Target, an HPt domain-containing protein from Nitrososphaerota: MSEEFLRVAKKEVSDDISAIGNLLKTCSTDSDVQKTASEIEKHIHKIKGLAPMMGQVEIGEVAALLDTLLKLVVSGRKIDGIYETLCSSFDTMDKKINGLDSDMLSLRSQILQVHKSVLQ

Starting binder, an antibody Fv: VH: EVQLVQSGAEVKKPGSSVKVSCKASGGTFNTYRISWVRQAPGQGLEWMGVINARIGDTNYAQKFQGRVTITADESTSTAYMELSSLRSEDTAVYYCARFNSRYGALDSWGQGTLVTVSS VL: NFMLTQPHSVSESPGKTVTISCTRSSGNIGSDSIQWYQQRPGSAPTTVIYEDDKRPSGVPDRFSGSIDSSSNSASLTISGLKTEDEADYYCQSHDSTFLPVVFGGGTKLTVL

Predicted structure:
Amino acid sequence: MSEEFLRVAKKEVSDDISAIGNLLKTCSTDSDVQKTASEIEKHIHKIKGLAPMMGQVEIGEVAALLDTLLKLVVSGRKIDGIYETLCSSFDTMDKKINGLDSDMLSLRSQILQVHKSVLQ
Amino acid sequence: EVQLVQSGAEVKKPGSSVKVSCKASGGTFNTYRISWVRQAPGQGLEWMGVINARIGDTNYAQKFQGRVTITADESTSTAYMELSSLRSEDTAVYYCARFNSRYGALDSWGQGTLVTVSS
Amino acid sequence: NFMLTQPHSVSESPGKTVTISCTRSSGNIGSDSIQWYQQRPGSAPTTVIYEDDKRPSGVPDRFSGSIDSSSNSASLTISGLKTEDEADYYCQSHDSTFLPVVFGGGTKLTVL
């Protein structure tokens, strides 16, 4: 991987994480996520594809779980706890991409536990 | 169980500012959705604003826009509400409460902080 | 933006049943969850009903909540009234557009 590719990929992943944060500012509850879910899913889908290519395997794994949840929300499914899951994921991924202390494994485990009835 | 403990009562002069703290403890710490509500003597509950520290977002009731600032410090599990340009009408008990994002409720309340504004 | 309107006061005798209404001014009452808070003098509010009709642990089953779409209102019903139920009661909802929290004006319950 070239150094230029890694810089560009990091910038793109970071921009998508930031966009998710901005979209979450228009929400307050799980039901509010319904209106914004399609746009959030577009950014998550890009992170899912790009983060592993720049060595951010843990971000990619979380993004894959979030993409599954968001596709269900876009289809009309109500998912209890989706707002908090998205906020926690934003916070942890944002810290991770910026080289700050973060616990991506704990986040992944929490997502799997909270949403086990739909992620199976 | 989340417990919210607020700073003590304050007496302020008109035109000054007050900053009330709200420290969360117990259970899983949850600083990302703290709301502030005030109640003037003999009056109803009045929502002031909310912070989501995880996404860096605040929302204020229009009545308080420009006078209220809500902040949070995740490292100390503490939220703050600062109200400026105090008037006698700002005499009230100020509560912090946790906003539950599953259904939009205030499900845990601090004990309240009396702020008295008098000349 | 919508408002939640409650009666200013209601009263009833011990052992009887009281209903406190909460009417939404615009949009549908069922669009967002309704909470009910009890506030005794000198104390912080506490939740007695959340998500329209659910009780937190420790709240007696004589407290119940309901929604009436035809009148665009929510109701808190307290049966078997006790003197300790004398308090102020507030309904609360969420405005999905901009206001995370909307309170009703409050109702003073007197138990005579």

The site is mostly helical and spans two target stretches, roughly Leu24 to Lys35 and Asp80 to Lys95, including a loop at Cys27 to Thr29. Binder residues carry VH or VL, all others belong to the target, and numbering runs sequentially along each chain. At the start, VH Ile55 lies against Leu24, Lys25, Cys87 and Phe90, while CDR-H1, CDR-H3 and CDR-L3 gather around the loop.

The structures are modeled, so every binding effect is a prediction rather than a measurement. Each mutant is made from and compared with the reference, the best design so far.

Is the mutant with VH p.Arg33Tyr and VH p.Ser101Tyr a poorer binder than the reference? Yes, it is predicted to be far poorer. In the reference, VH Arg33 and VH Ser101 both hydrogen-bond to the Ser28 backbone and touch Tyr83, and VH Ser101 pairs backbone to backbone with Asp30. The mutant has no reliable pose, perhaps because two rings crowd this close fit.

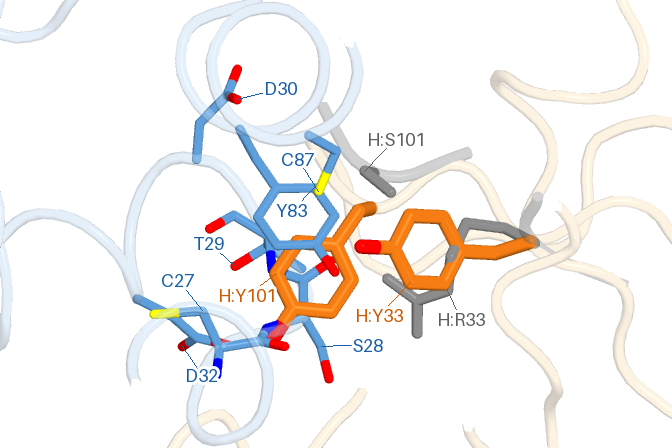
VH p.Ser101Tyr and VH p.Arg33Tyr are overlaid on the reference pose near Ser28, Asp30 and Tyr83, with old side chains gray, new ones orange and target residues blue. In every panel, a dashed line is a polar contact in that particular model; only those that persist from model to model count as bonds in the text.

What's the binding verdict on VH p.Tyr32Met with VH p.Arg102Thr? Unfavorable: much weaker predicted binding. VH Tyr32 hydrogen-bonds to Glu84, whereas methionine lacks the hydroxyl and finds no lasting partner. VH Thr102 rests on Asp80, which the arginine only grazes. Despite some new contacts elsewhere, VH Asn52 loses its bond to Tyr83, and VH Ile55 leaves Leu24 and Lys25.

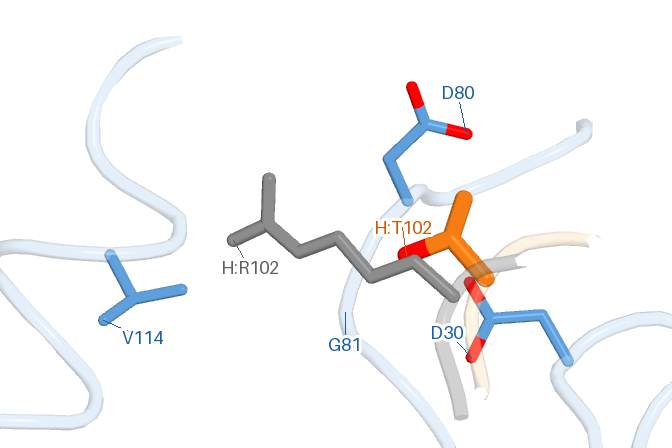
VH p.Arg102Thr is shown with Asp30, Asp80 and Gly81.

Do VH p.Asn52Gly and VL p.Thr97Ile push affinity up or down? Down, in the prediction. Glycine cannot replace the hydrogen bond from VH Asn52 to Tyr83, and nearby CDR-H2 contacts with Leu24 and Lys25 disappear too. VL position 97 has no stable contact before or after, so the VH edit is the likelier cause.

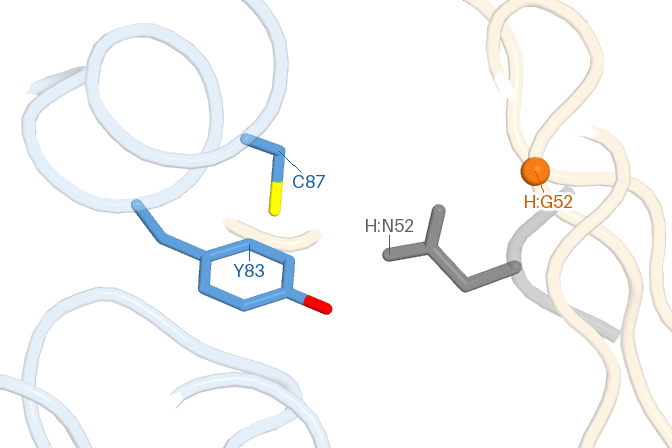
VH p.Asn52Gly appears beside Tyr83 and Cys87.

Do VH p.Ser101Leu and VH p.Arg102Asn weaken or strengthen the binder's grip? They are expected to weaken it greatly, and the complex cannot be placed with confidence. VH Arg102 has little contact to lose, but VH Ser101 sits close against the target backbone, where leucine may be too bulky.

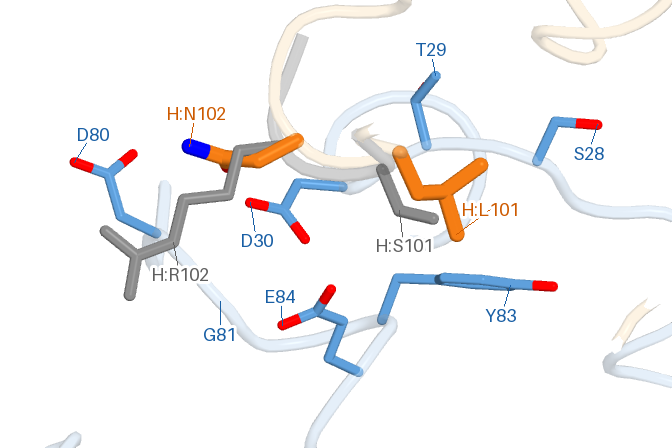
VH p.Ser101Leu and VH p.Arg102Asn are overlaid on the reference pose near Ser28, Asp30, Asp80 and Tyr83.

Does combining VH p.Tyr32Met with VL p.His94Tyr make a poorer binder? Yes, a far poorer one, as modeled. VL Tyr94 hydrogen-bonds to both Thr29 and Asp32, the histidine's partners, but VH Met32 again gives up Glu84. The pose shifts, and CDR-H2 loses contacts with Tyr83, Leu24 and Lys25. Both VH Met32 mutants share these losses, which casts suspicion on that edit without isolating it.

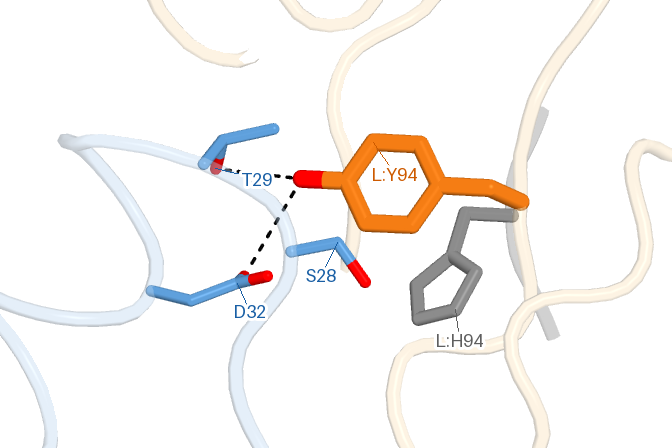
VL p.His94Tyr is shown near Ser28, Thr29 and Asp32, with the old binder laid onto the new pose.

What's the verdict on VH p.Tyr32His plus VH p.Arg102Tyr? Unfavorable: computed binding is much weaker. The edits replace the tyrosine that bonds to Glu84 and put a rigid ring where flexible arginine skims Asp30, Asp80 and Gly81. Without a dependable pose, the contacts cannot say which matters more.

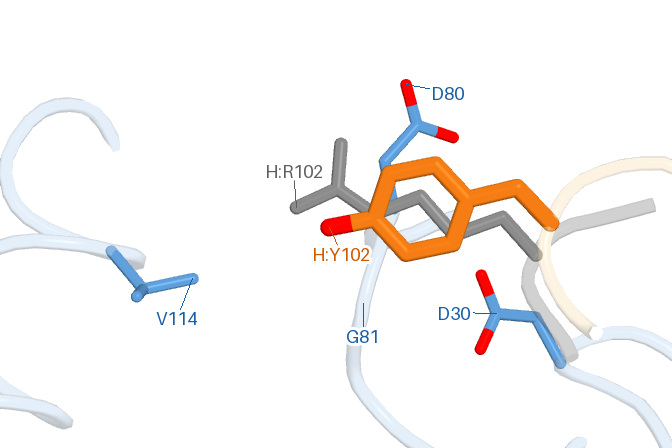
VH p.Arg102Tyr is drawn with Asp30, Asp80 and Gly81.

Which way does affinity move with VH p.Asn30Leu, VH p.Arg102Thr, VH p.Gly104Arg and VL p.Pro100Gly? Up, by prediction, and all four edits enter the new reference. VH Thr102 turns glancing contacts into hydrogen bonds with Asp30 and the Gly81 backbone while resting on Asp80, suggesting that a short polar side chain can suit this spot. VH Arg104 settles against Thr29, which glycine hardly reaches.

VH Leu30 and VL Gly100 replace faint contacts with no steady ones, and VL His94 loses its bond to Asp32. The credit belongs to the set, especially as VH Thr102 fares badly alongside VH Met32.

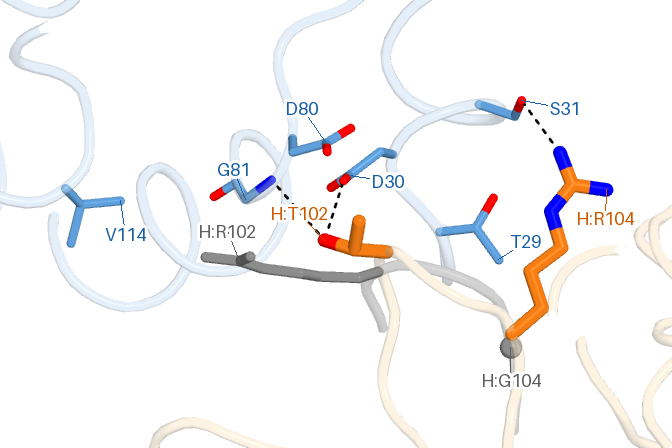
VH p.Arg102Thr and VH p.Gly104Arg are shown with Thr29, Asp30, Asp80 and Gly81.

Is the grip weakened or strengthened by VH p.Thr31His, VH p.Arg54Asp, VH p.Arg104Asn and VL p.Leu99Tyr? It is predicted to be greatly weakened. VH Arg54 forms a salt bridge with Asp91, and aspartate puts a like charge there instead, probably causing repulsion. VL Tyr99 loses the leucine's packing against Thr26, Cys27 and Ser28, and VH His31 loses the threonine's contact with Glu84. VH Asn104 still touches Thr29.

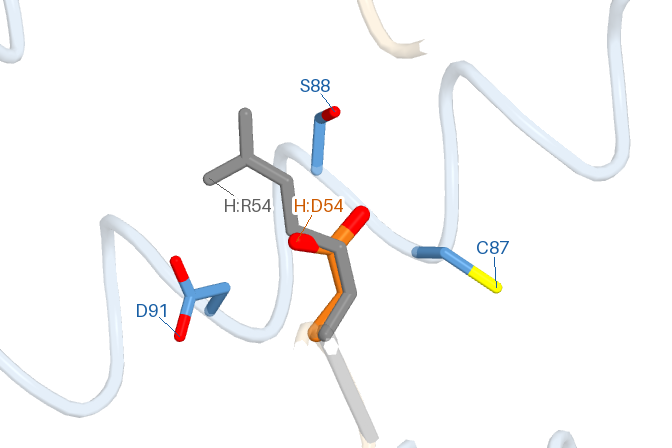
VH p.Arg54Asp appears with Cys87, Ser88 and Asp91.

Is the mutant with VH p.Thr31Ser, VH p.Tyr32Phe, VH p.Asp57Asn and VH p.Phe99Gly a poorer binder? Yes, far poorer in the model. Glycine removes the ring that VH Phe99 lays against Thr29, a plausible cause, and VH Ser31 drops the Glu84 contact. VH Asn57 stays against Lys25, while VH Tyr32 already lacks a stable partner in this reference, as does its replacement.

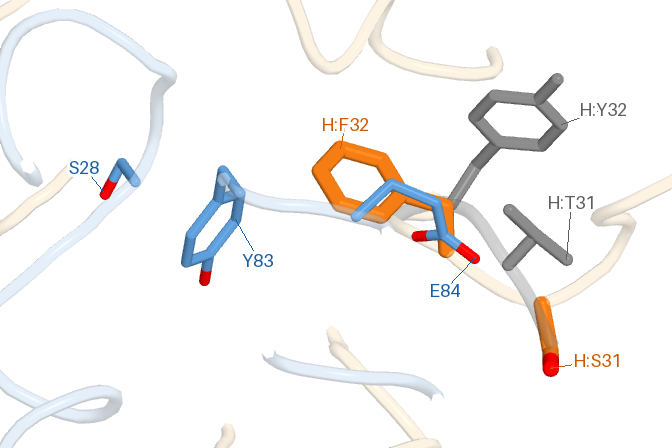
VH p.Thr31Ser and VH p.Tyr32Phe are shown near Tyr83 and Glu84, with the old binder laid onto the new pose.

What's the binding verdict on VH p.Arg33Ile, VH p.Asp57Glu, VL p.His94Leu and VL p.Leu99Glu? Unfavorable: much weaker binding is expected, and no trustworthy pose emerges. The original residues together cover Lys25 to Thr29. Leucine cannot reproduce the bond from VL His94 to Ser28, and a charge may be costly where VL Leu99 packs, though neither effect is tested alone.

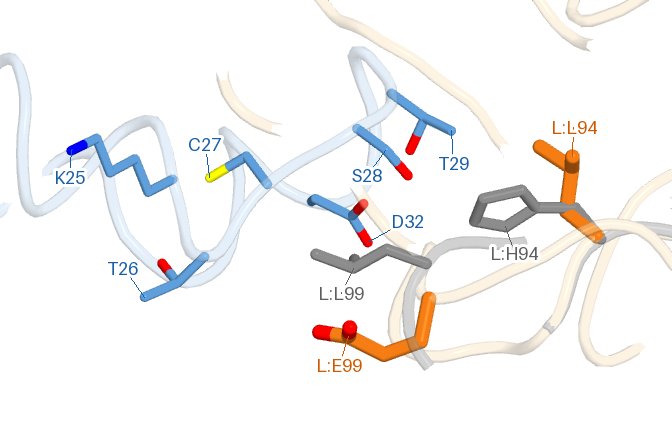
VL p.Leu99Glu and VL p.His94Leu are overlaid on the reference pose beside Thr26, Cys27, Ser28 and Thr29.

Do VH p.Thr31Arg and VL p.Ser96Arg push affinity up or down? Sharply down, the prediction says. VH Thr31 touches Glu84 and VL Ser96 hydrogen-bonds to Asp32, yet offering arginines to these acids leaves no convincing pose. Their bulk may outweigh any charge attraction.

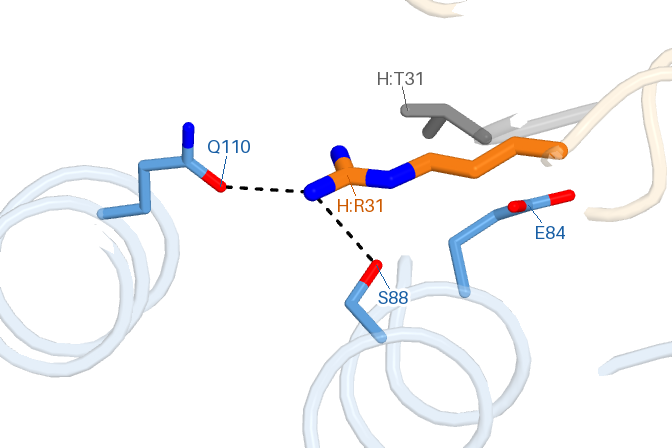
VH p.Thr31Arg is drawn with Glu84, Ser88 and Gln110.

Do VH p.Thr31Ser and VH p.Arg33Lys loosen or tighten the grip? Neither: the modeled grip is essentially unchanged, and the reference stays. Lysine keeps the arginine's positive charge and much of its reach, bonding to Ser28, where the arginine packs, and touching Tyr83. VH Ser31 only brushes Glu84 and Ser88, so the threonine's firmer contact appears dispensable here.

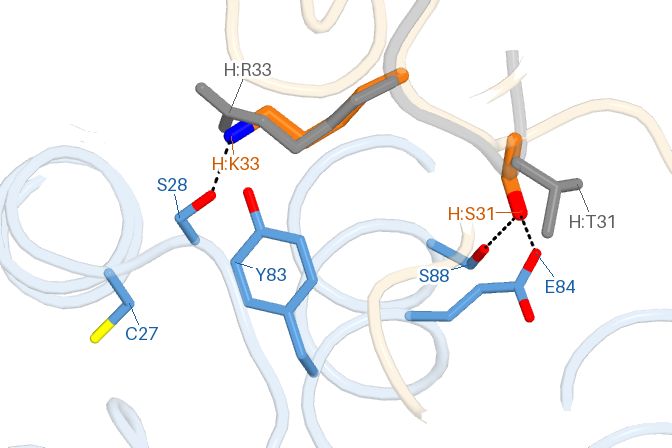
VH p.Arg33Lys and VH p.Thr31Ser appear with Ser28, Tyr83 and Glu84.

Does VH p.Thr31Ser with VH p.Phe99Leu give a poorer binder? Yes, it is computed to be far poorer, with an uncertain pose. Since the serine is tolerated in the previous mutant, the likelier problem is VH Leu99, which may not match the broad, flat surface that phenylalanine offers Thr29.

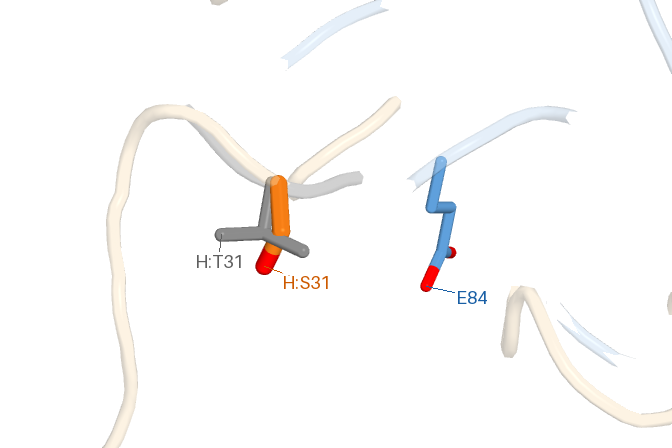
VH p.Thr31Ser is overlaid on the reference pose beside Glu84.

What's the verdict on VH p.Ile55Trp with VH p.Thr102Arg? Unfavorable: much weaker predicted binding, without a settled pose. Tryptophan may overfill the largely hydrophobic patch that VH Ile55 occupies among Leu24, Lys25, Cys87 and Phe90. Restoring VH Arg102 also removes the threonine that bonds to Asp30 and Gly81.

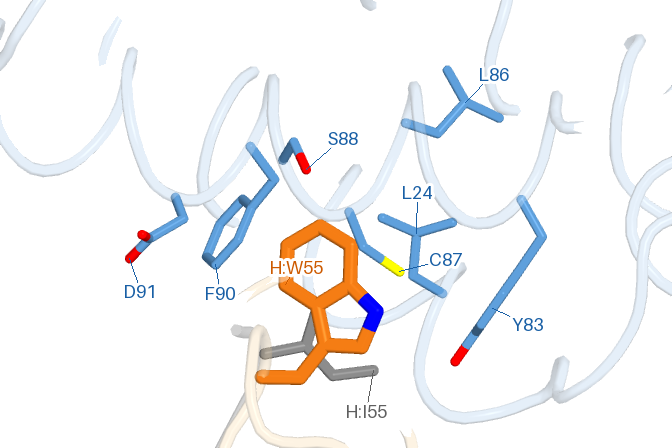
VH p.Ile55Trp is overlaid on the reference pose among Leu24, Cys87 and Phe90.

Does affinity rise or fall with VH p.Asn52Trp and VH p.Asp57Glu? It is expected to fall steeply. A large ring replaces the small amide bonded to Tyr83, and the acid beside Lys25 grows longer. Crowding is plausible, but the mutant's placement is too uncertain to show it.

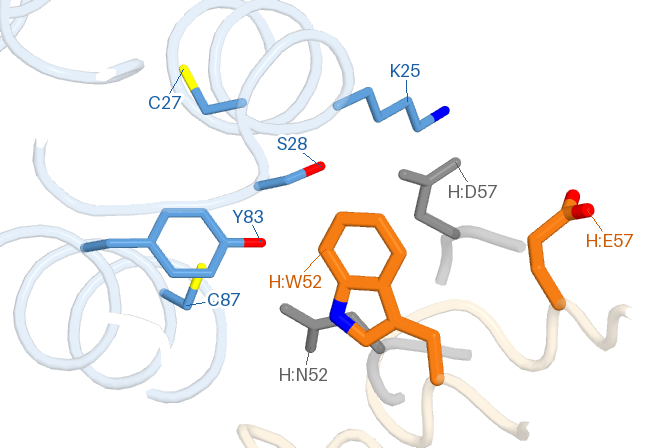
VH p.Asn52Trp and VH p.Asp57Glu are shown with Lys25, Ser28 and Tyr83.

Do VH p.Asp57Asn and VH p.Arg104Glu weaken or strengthen the grip? They strengthen it, by prediction, and both are carried into the reference. VH Asn57 keeps the packing against Lys25 and adds a hydrogen bond to its backbone, plausibly because an amide can donate where aspartate cannot. VH Glu104 touches Thr29 as arginine does, so that contact explains no charge preference. VH Arg54 gains contact with Ser88, while VH Ser101 loses its bond to Ser28. Neither edit can be credited alone.

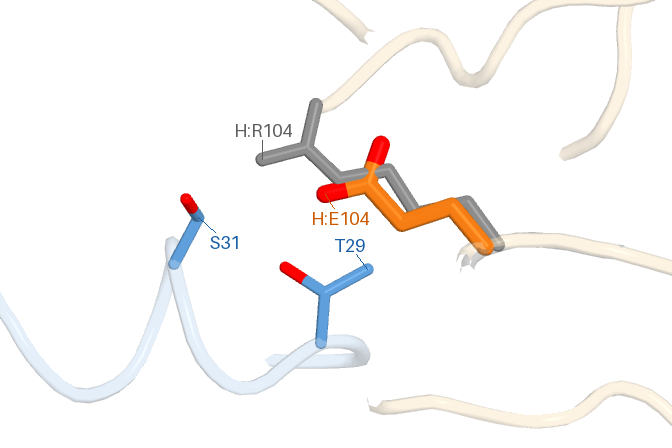
VH p.Arg104Glu appears beside Thr29 and Ser31 of the target.

Is the mutant with VH p.Arg33Lys and VL p.His94Tyr a poorer binder than the reference? No, it is predicted to be about equivalent, and neither edit is kept. VH Lys33 retains the packing against Ser28 and Tyr83 and adds a bond to Ser28. VL Tyr94 trades the histidine's Ser28 bond for one to Asp32, which VL Ser96 gives up. The exchanges seem to balance.

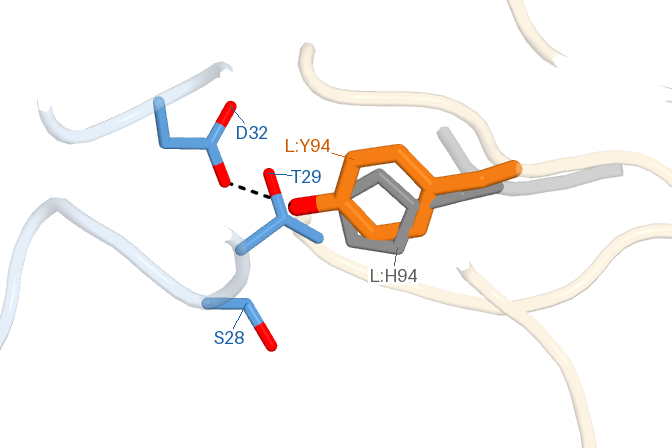
VL p.His94Tyr is drawn with Ser28, Thr29 and Asp32.

The best design overall is predicted to bind far better than the start, with a confidently modeled interface. Relative to the start, it carries VH p.Asn30Leu, VH p.Asp57Asn, VH p.Arg102Thr, VH p.Gly104Glu and VL p.Pro100Gly.

Its sequence is: VH: EVQLVQSGAEVKKPGSSVKVSCKASGGTFLTYRISWVRQAPGQGLEWMGVINARIGNTNYAQKFQGRVTITADESTSTAYMELSSLRSEDTAVYYCARFNSTYEALDSWGQGTLVTVSS VL: NFMLTQPHSVSESPGKTVTISCTRSSGNIGSDSIQWYQQRPGSAPTTVIYEDDKRPSGVPDRFSGSIDSSSNSASLTISGLKTEDEADYYCQSHDSTFLGVVFGGGTKLTVL

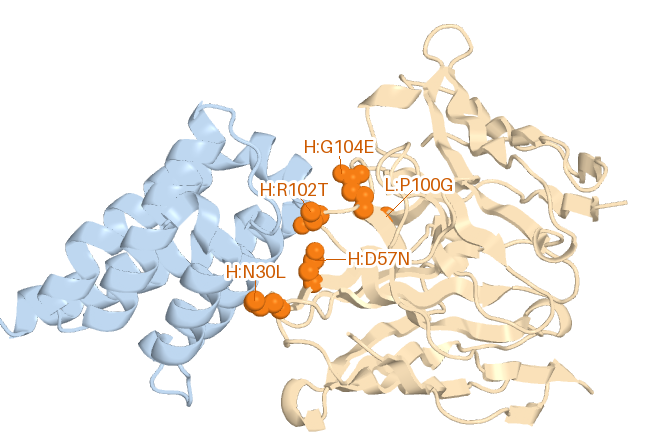
The whole final complex shows the target in pale blue, the binder in pale orange and side chains that differ from the start as orange spheres.

What does this target want from a binder? Against its helices, the predictions favor a medium-sized hydrophobe, VH Ile55, flanked by small amides: VH Asn52 for Tyr83 and VH Asn57 for the Lys25 backbone. They also favor a positive VH Arg54 opposite Asp91. In the final model, framework VH Glu74 pairs with Lys95, and VH Leu30 lies against Glu84 and Ser88.

Around the target loop, they favor aromatic VH Phe99 on Thr29, aliphatic VL Leu99 along Thr26 to Ser28, and small hydroxyl-bearing residues: VH Ser101 and VH Thr102 by Asp30, and VL Ser96 by Asp32. There is some latitude, with arginine or lysine at VH position 33 and, alongside that lysine, tyrosine in place of VL His94. Both charges at VH position 104 occur in improved designs, each touching Thr29.

Because the edits come in groups, the cautions are inferences. The predictions argue against bulky replacements at VH positions 52, 55 and 101, an acid facing Asp91, shrinking VH Phe99, replacing VH Tyr32 or VL Leu99, and adding arginine merely because a target acid is nearby.